Target, E3 ubiquitin-protein ligase BRE1A (possibly a single domain of it): GPLGSDEILMEEIKDYKARLTCPCCNMRKKDAVLTKCFHVFCFECVKTRYDTRQRKCPKCNAAFGANDFHRIYIG

Starting binder, a nanobody: EVQLVESGGGLVQAGDSLRLSCTASGRISSDSYMAWFRQAPGKEREFVSVIAELIHFTDYADSVRGRFSISADSAKNTVYLQMNSLKPEDTAVYYCAVTLDFERGGGTESGGWDHWGQGTQVTVSS

The site centred on the target strand carrying F38, H39 and V40. The nanobody's CDR3 ran alongside target K36 to H39, while CDR2 covered I72 to G75 at the end of the target chain. Numbering is sequential along each chain, with no antibody scheme applied. All structures here were computed, and every verdict on binding is a prediction drawn from a modelled interface, not a measurement. Edits always refer to the binder, and each candidate was built on the incumbent, the best design up to that point.

The first candidate carried Y33V in CDR1, where the tyrosine had packed on target F38 and hydrogen-bonded to its backbone. The modelled interaction became far weaker, and no reliable binding arrangement emerged. Valine is short and has no hydroxyl, and probably nothing else in this design made up for the loss.

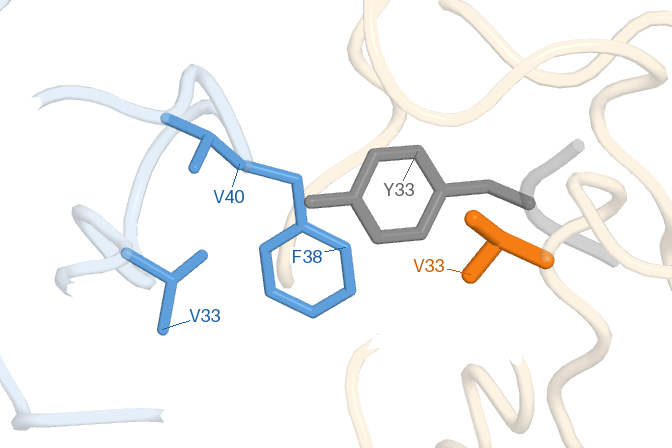
Y33V beside target V33, F38 and V40, with the old side chain gray, the new one orange and target residues blue, as in all the close-ups. These views use one predicted model apiece and draw its polar contacts as dashes; a bond that most other predictions lack is treated as absent in the text.

G107Y replaced a CDR3 glycine that shared a backbone hydrogen bond with target C37. This greatly weakened the modelled interaction, leaving the nanobody's position uncertain. Glycine lets two backbones approach closely, and there may have been no room for a large side chain.

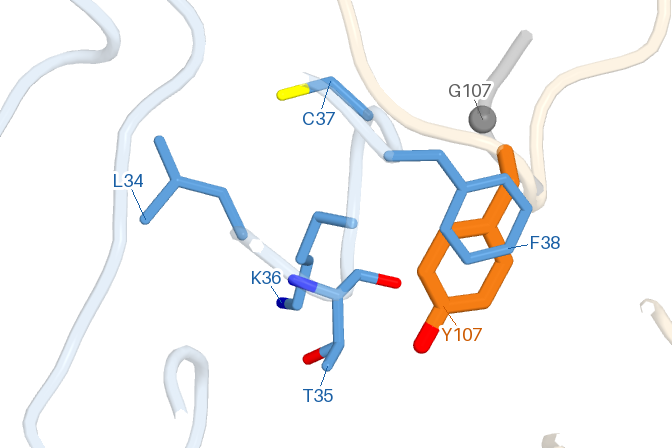
G107Y, overlaid on the incumbent's pose, near target K36, C37 and F38.

H56W, E103W, G105Q and G106M came together. Binder H56 had rested on target G75 and bonded to its backbone, and E103 had formed salt bridges with target K30 and K59 and a backbone hydrogen bond to H39. Binder G105 only grazed target C37 to H39, while G106 paired with the C37 backbone. The modelled interaction was much weaker, with no dependable placement. Added bulk and lost charge were both plausible causes, but no one edit could be blamed.

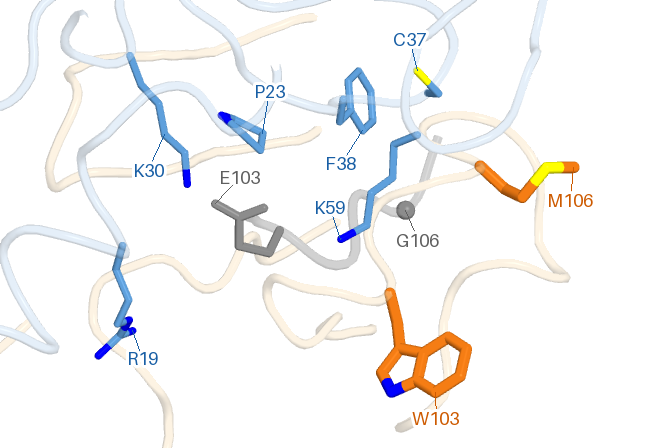
E103W and G106M, overlaid on the incumbent's pose, near target K30, C37, F38 and K59.

F102W enlarged a CDR3 ring that had lain against target K30 and V40. The modelled interaction grew stronger, and this candidate became the incumbent. The tryptophan packed on target R19, L20, K30 and I74 and hydrogen-bonded to the R19 backbone. Its broader ring probably bridged the helix and the chain's end better, and it offers an NH donor that phenylalanine lacks.

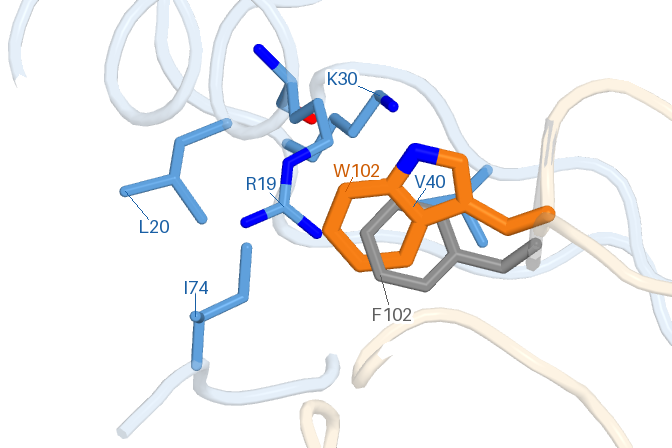
F102W among target R19, L20, K30, V40 and I74.

Another candidate combined D31Q, Y33M, F57S and E103I. Binder D31 had formed a salt bridge with target R19, and E103 one with K30, besides its backbone bond to H39. Binder Y33 had held target F38, and F57 had covered V33, T35, F38 and H70. The modelled interaction weakened sharply and the complex could not be placed with confidence. Removing acidic and aromatic groups together probably cost both charge pairing and nonpolar burial.

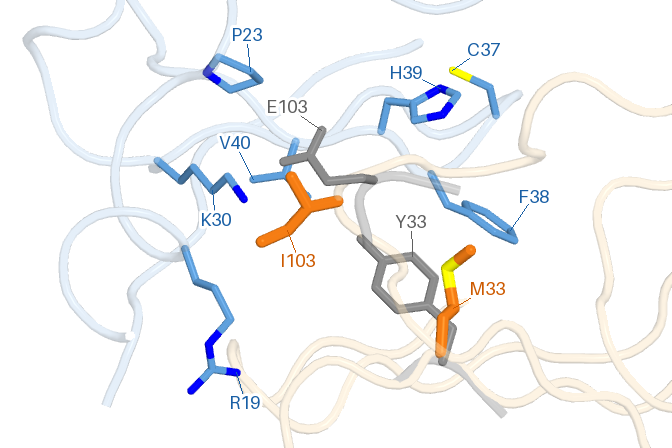
E103I and Y33M, overlaid on the incumbent's pose, near target R19, K30, F38 and H39.

V50I, L54I, H56Y and G105S were applied as a set. Binder V50 had packed on target F38, L54 on I74 and H56 on G75, with L54 and H56 also bonding to the G75 backbone. Binder G105 had made only glancing contact. Despite the mostly conservative swaps, the modelled interaction was far weaker. With no trustworthy structure, the cause remained unclear.

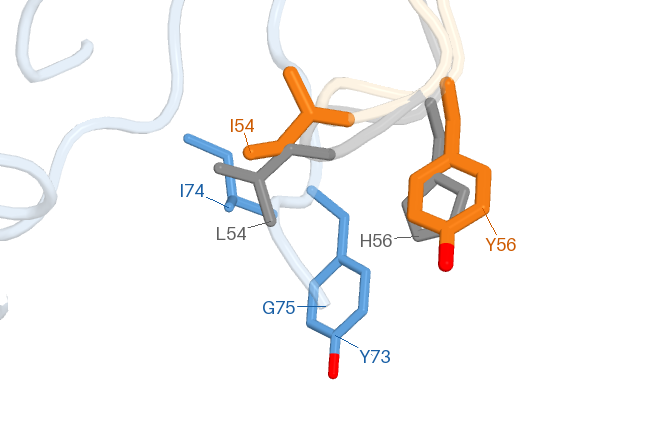
L54I and H56Y beside target Y73, I74 and G75.

E103W was then tested alone, replacing the glutamate that paired with target K30 and made a backbone bond to H39. A much weaker modelled interaction followed, with no settled binding mode. This edit was therefore enough to do the damage, probably by putting a bulky, neutral ring where the target's lysines favored an acid.

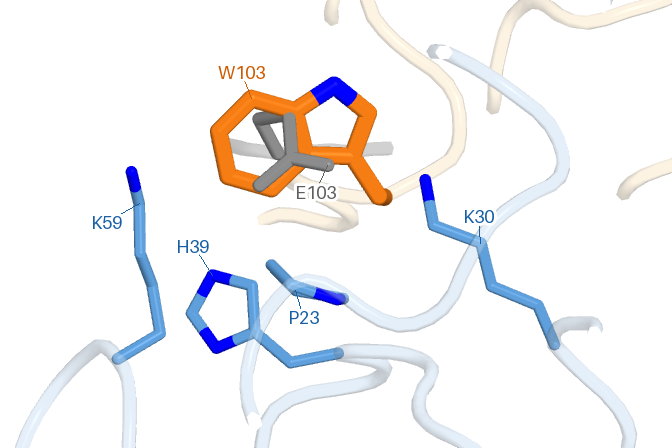
E103W near target P23, K30, H39 and K59.

T108I altered a CDR3 threonine that touched target F38 and shared a backbone hydrogen bond with K36. It strengthened the modelled interaction and joined W102 in the incumbent. The isoleucine kept both contacts and also packed on target K36. The carbon stem of a lysine is nonpolar, which may explain why an all-hydrocarbon neighbor suited it.

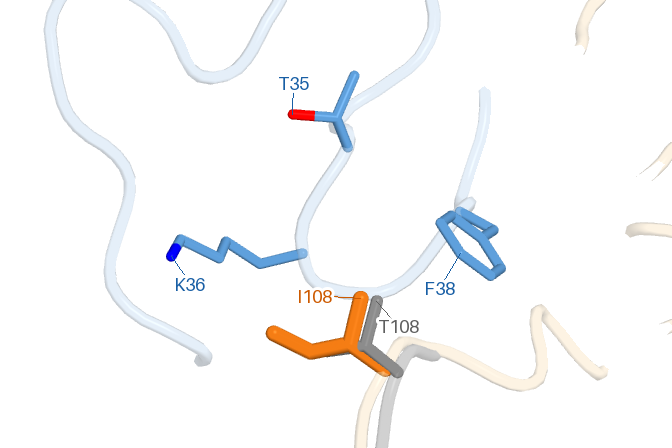
T108I beside target T35, K36 and F38.

D31I, Y33I, W102F and R104D followed. In the incumbent, binder D31 had no steady partner and R104 only brushed target H39. Binder Y33 still held target F38, and W102 lay on R19, K30, V40 and I74. The modelled interaction came out far weaker, without a convincing fit. Undoing the tryptophan likely contributed, though the other edits, including a charge reversal, could not be separated from it.

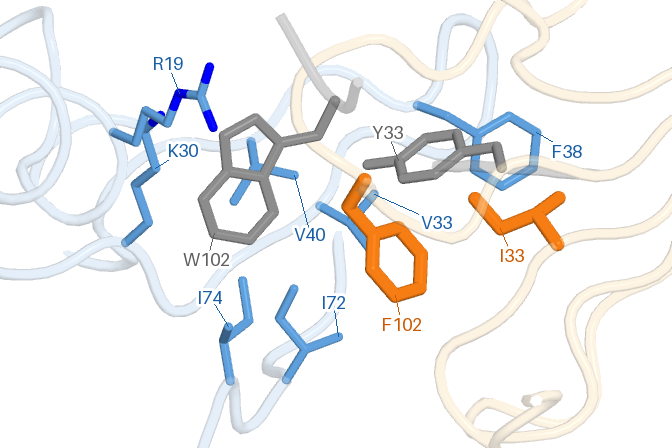
W102F and Y33I near target R19, K30, F38, V40 and I74.

Y33I, L54F, I55L and G106P formed the next candidate. Binder Y33 had packed on and bonded to target F38, L54 had touched I74 and paired with the G75 backbone, I55 had touched I72, and G106 had skimmed C37 and F38. The modelled interaction became stronger, and all four edits passed into the incumbent.

Binder F54 kept the backbone bond and covered target I74 and G75, L55 reached V40, I72 and I74, and P106 packed on F38, which I33 hardly met. Elsewhere, binder F57 gained target I72 and lost H70, E103 exchanged its K59 salt bridge for one with R19, and I108 lost its backbone bond to K36. Fuller nonpolar packing may have outweighed the lost bonds. No edit could take the credit alone, but the tyrosine at binder position 33 was dispensable in this setting.

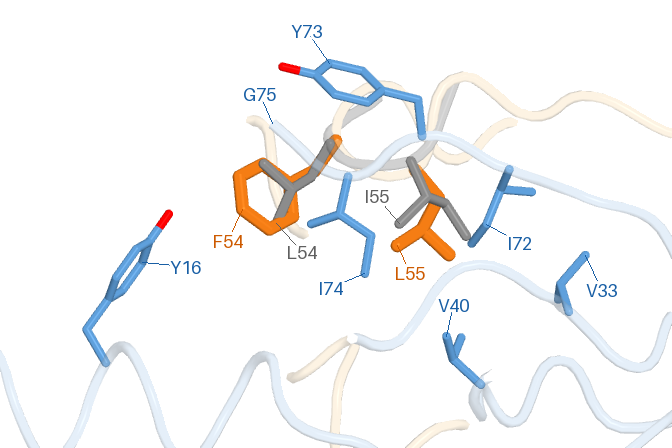
L54F and I55L near target V40, I72, I74 and G75.

E53R reversed the charge of a CDR2 residue with no steady target contact. The modelled interaction was essentially unchanged, so the incumbent stayed. The arginine found no partner either, and was presumably too far away for its charge to matter.

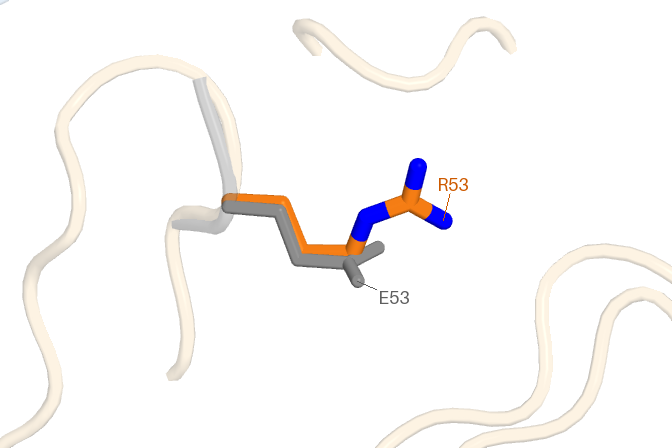
E53R, with no target residue close enough to draw.

M34T changed a CDR1 methionine that made no lasting contact with the target. The modelled interaction held about level, and the edit was not kept. The threonine also stayed clear of the interface, which probably explains the indifference.

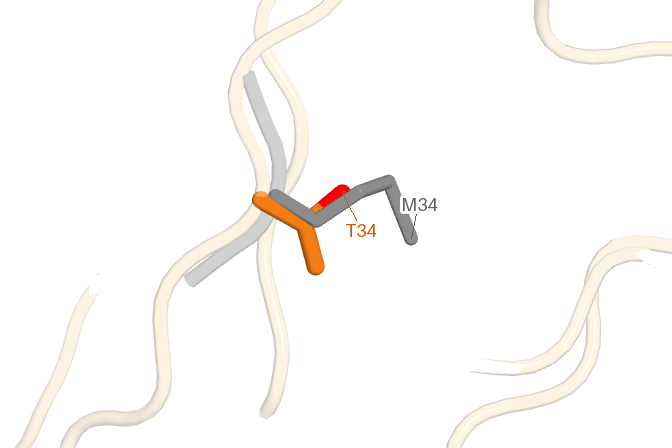
M34T, with no target residue within drawing range.

F54Y added a hydroxyl to the binder ring that covered target I74 and G75, at a residue also bonded to the G75 backbone. The modelled interaction turned far weaker, and no credible complex was obtained. This spot had accepted leucine and phenylalanine, so the polar tip may have been crowded or buried without a partner.

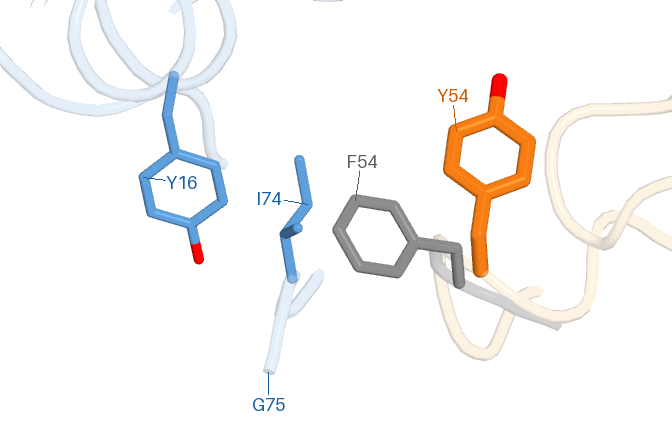
F54Y beside target Y16, I74 and G75.

F54L, L55I, H56G and P106L were made together. Binder F54 had covered target I74 and G75, L55 had packed on V40, I72 and I74, H56 had touched Y73 and bonded to G75, and P106 had rested on F38. The result was a much weaker modelled interaction and an unresolved placement. Thinner CDR2 packing was a possible cause, as was the loss of proline's rigidity in CDR3.

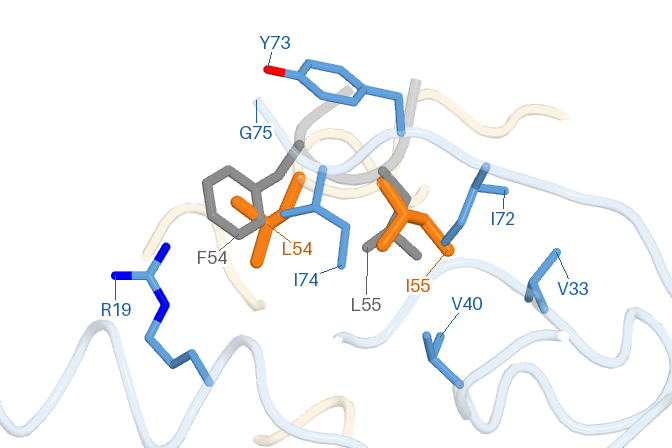
L55I and F54L near target V40, I72, I74 and G75.

I33Y, F54L, G107R and I108T made up another candidate. Binder I33 had scarcely reached target F38, F54 had covered I74 and G75, G107 had paired with the C37 backbone, and I108 had packed on K36, C37 and A62. The modelled interaction weakened severely, leaving no firm picture of the contacts. Three edits restored starting residues, so suspicion fell on G107R, in keeping with G107Y, though it was not isolated.

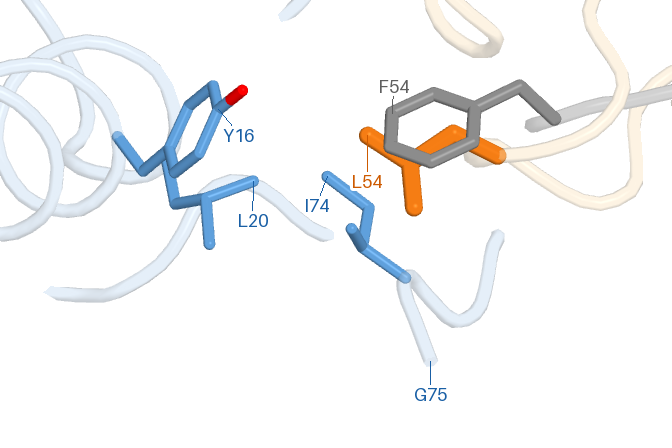
F54L near target Y16, L20, I74 and G75.

F57M replaced the CDR2 ring that spanned target V33, T35, F38 and I72. The modelled interaction was far weaker. The methionine touched target V33, F38 and H70 but missed T35 and I72. Binder I33 gained contact with target F38, while F47 and W113 lost theirs and H56 stopped packing on G75. A flat, rigid ring probably seated this whole region in a way that a flexible chain could not.

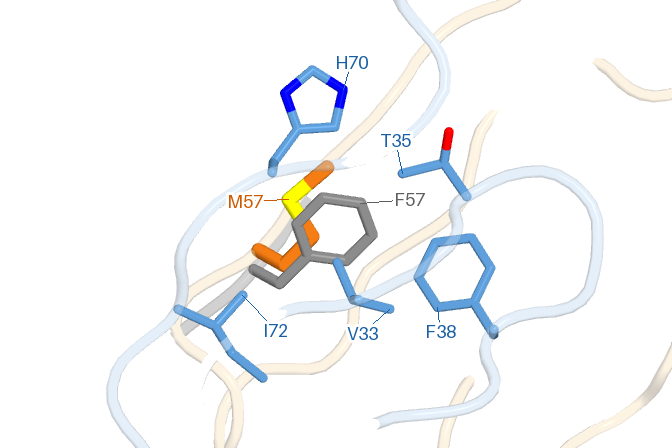
F57M among target V33, T35, F38, H70 and I72.

The best design overall carried Y33I, L54F, I55L, F102W, G106P and T108I. Its interface was modelled with confidence, and its predicted interaction was far stronger than that of the start.

Final sequence: EVQLVESGGGLVQAGDSLRLSCTASGRISSDSIMAWFRQAPGKEREFVSVIAEFLHFTDYADSVRGRFSISADSAKNTVYLQMNSLKPEDTAVYYCAVTLDWERGPGIESGGWDHWGQGTQVTVSS

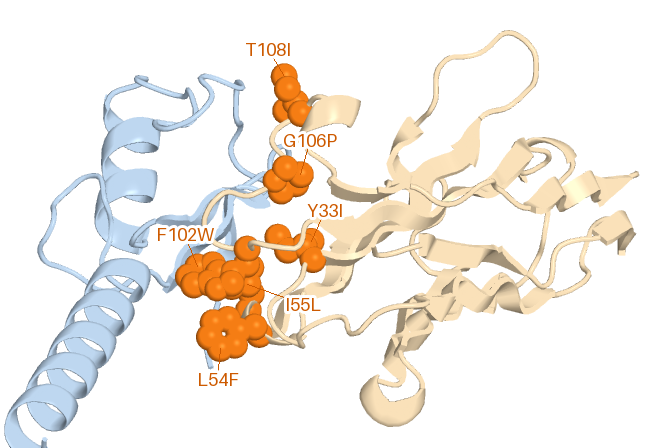
The final complex, with the target pale blue, the binder pale orange and side chains that differ from the start as orange spheres.

Overall, the predictions favored a binder that surrounded target F38 with nonpolar side chains, here F47, V50, F57, P106 and W113, with the ring at 57 especially important. Binder F54, L55 and H56 covered target I72 to G75 and bonded to the G75 backbone. In CDR3, the predictions favored tryptophan at 102 against target L20, K30, V40 and I74, glutamate at 103 facing R19 and K30, glycine at 107 against the C37 backbone, and isoleucine at 108 beside K36.

They argued against a hydroxyl on the ring at binder position 54, a flexible chain at 57, a bulky neutral residue at 103 and a large side chain at 107. Shrinking binder Y33 was tolerated only alongside other packing changes, and the edits at 34 and 53, away from the target, brought no predicted gain.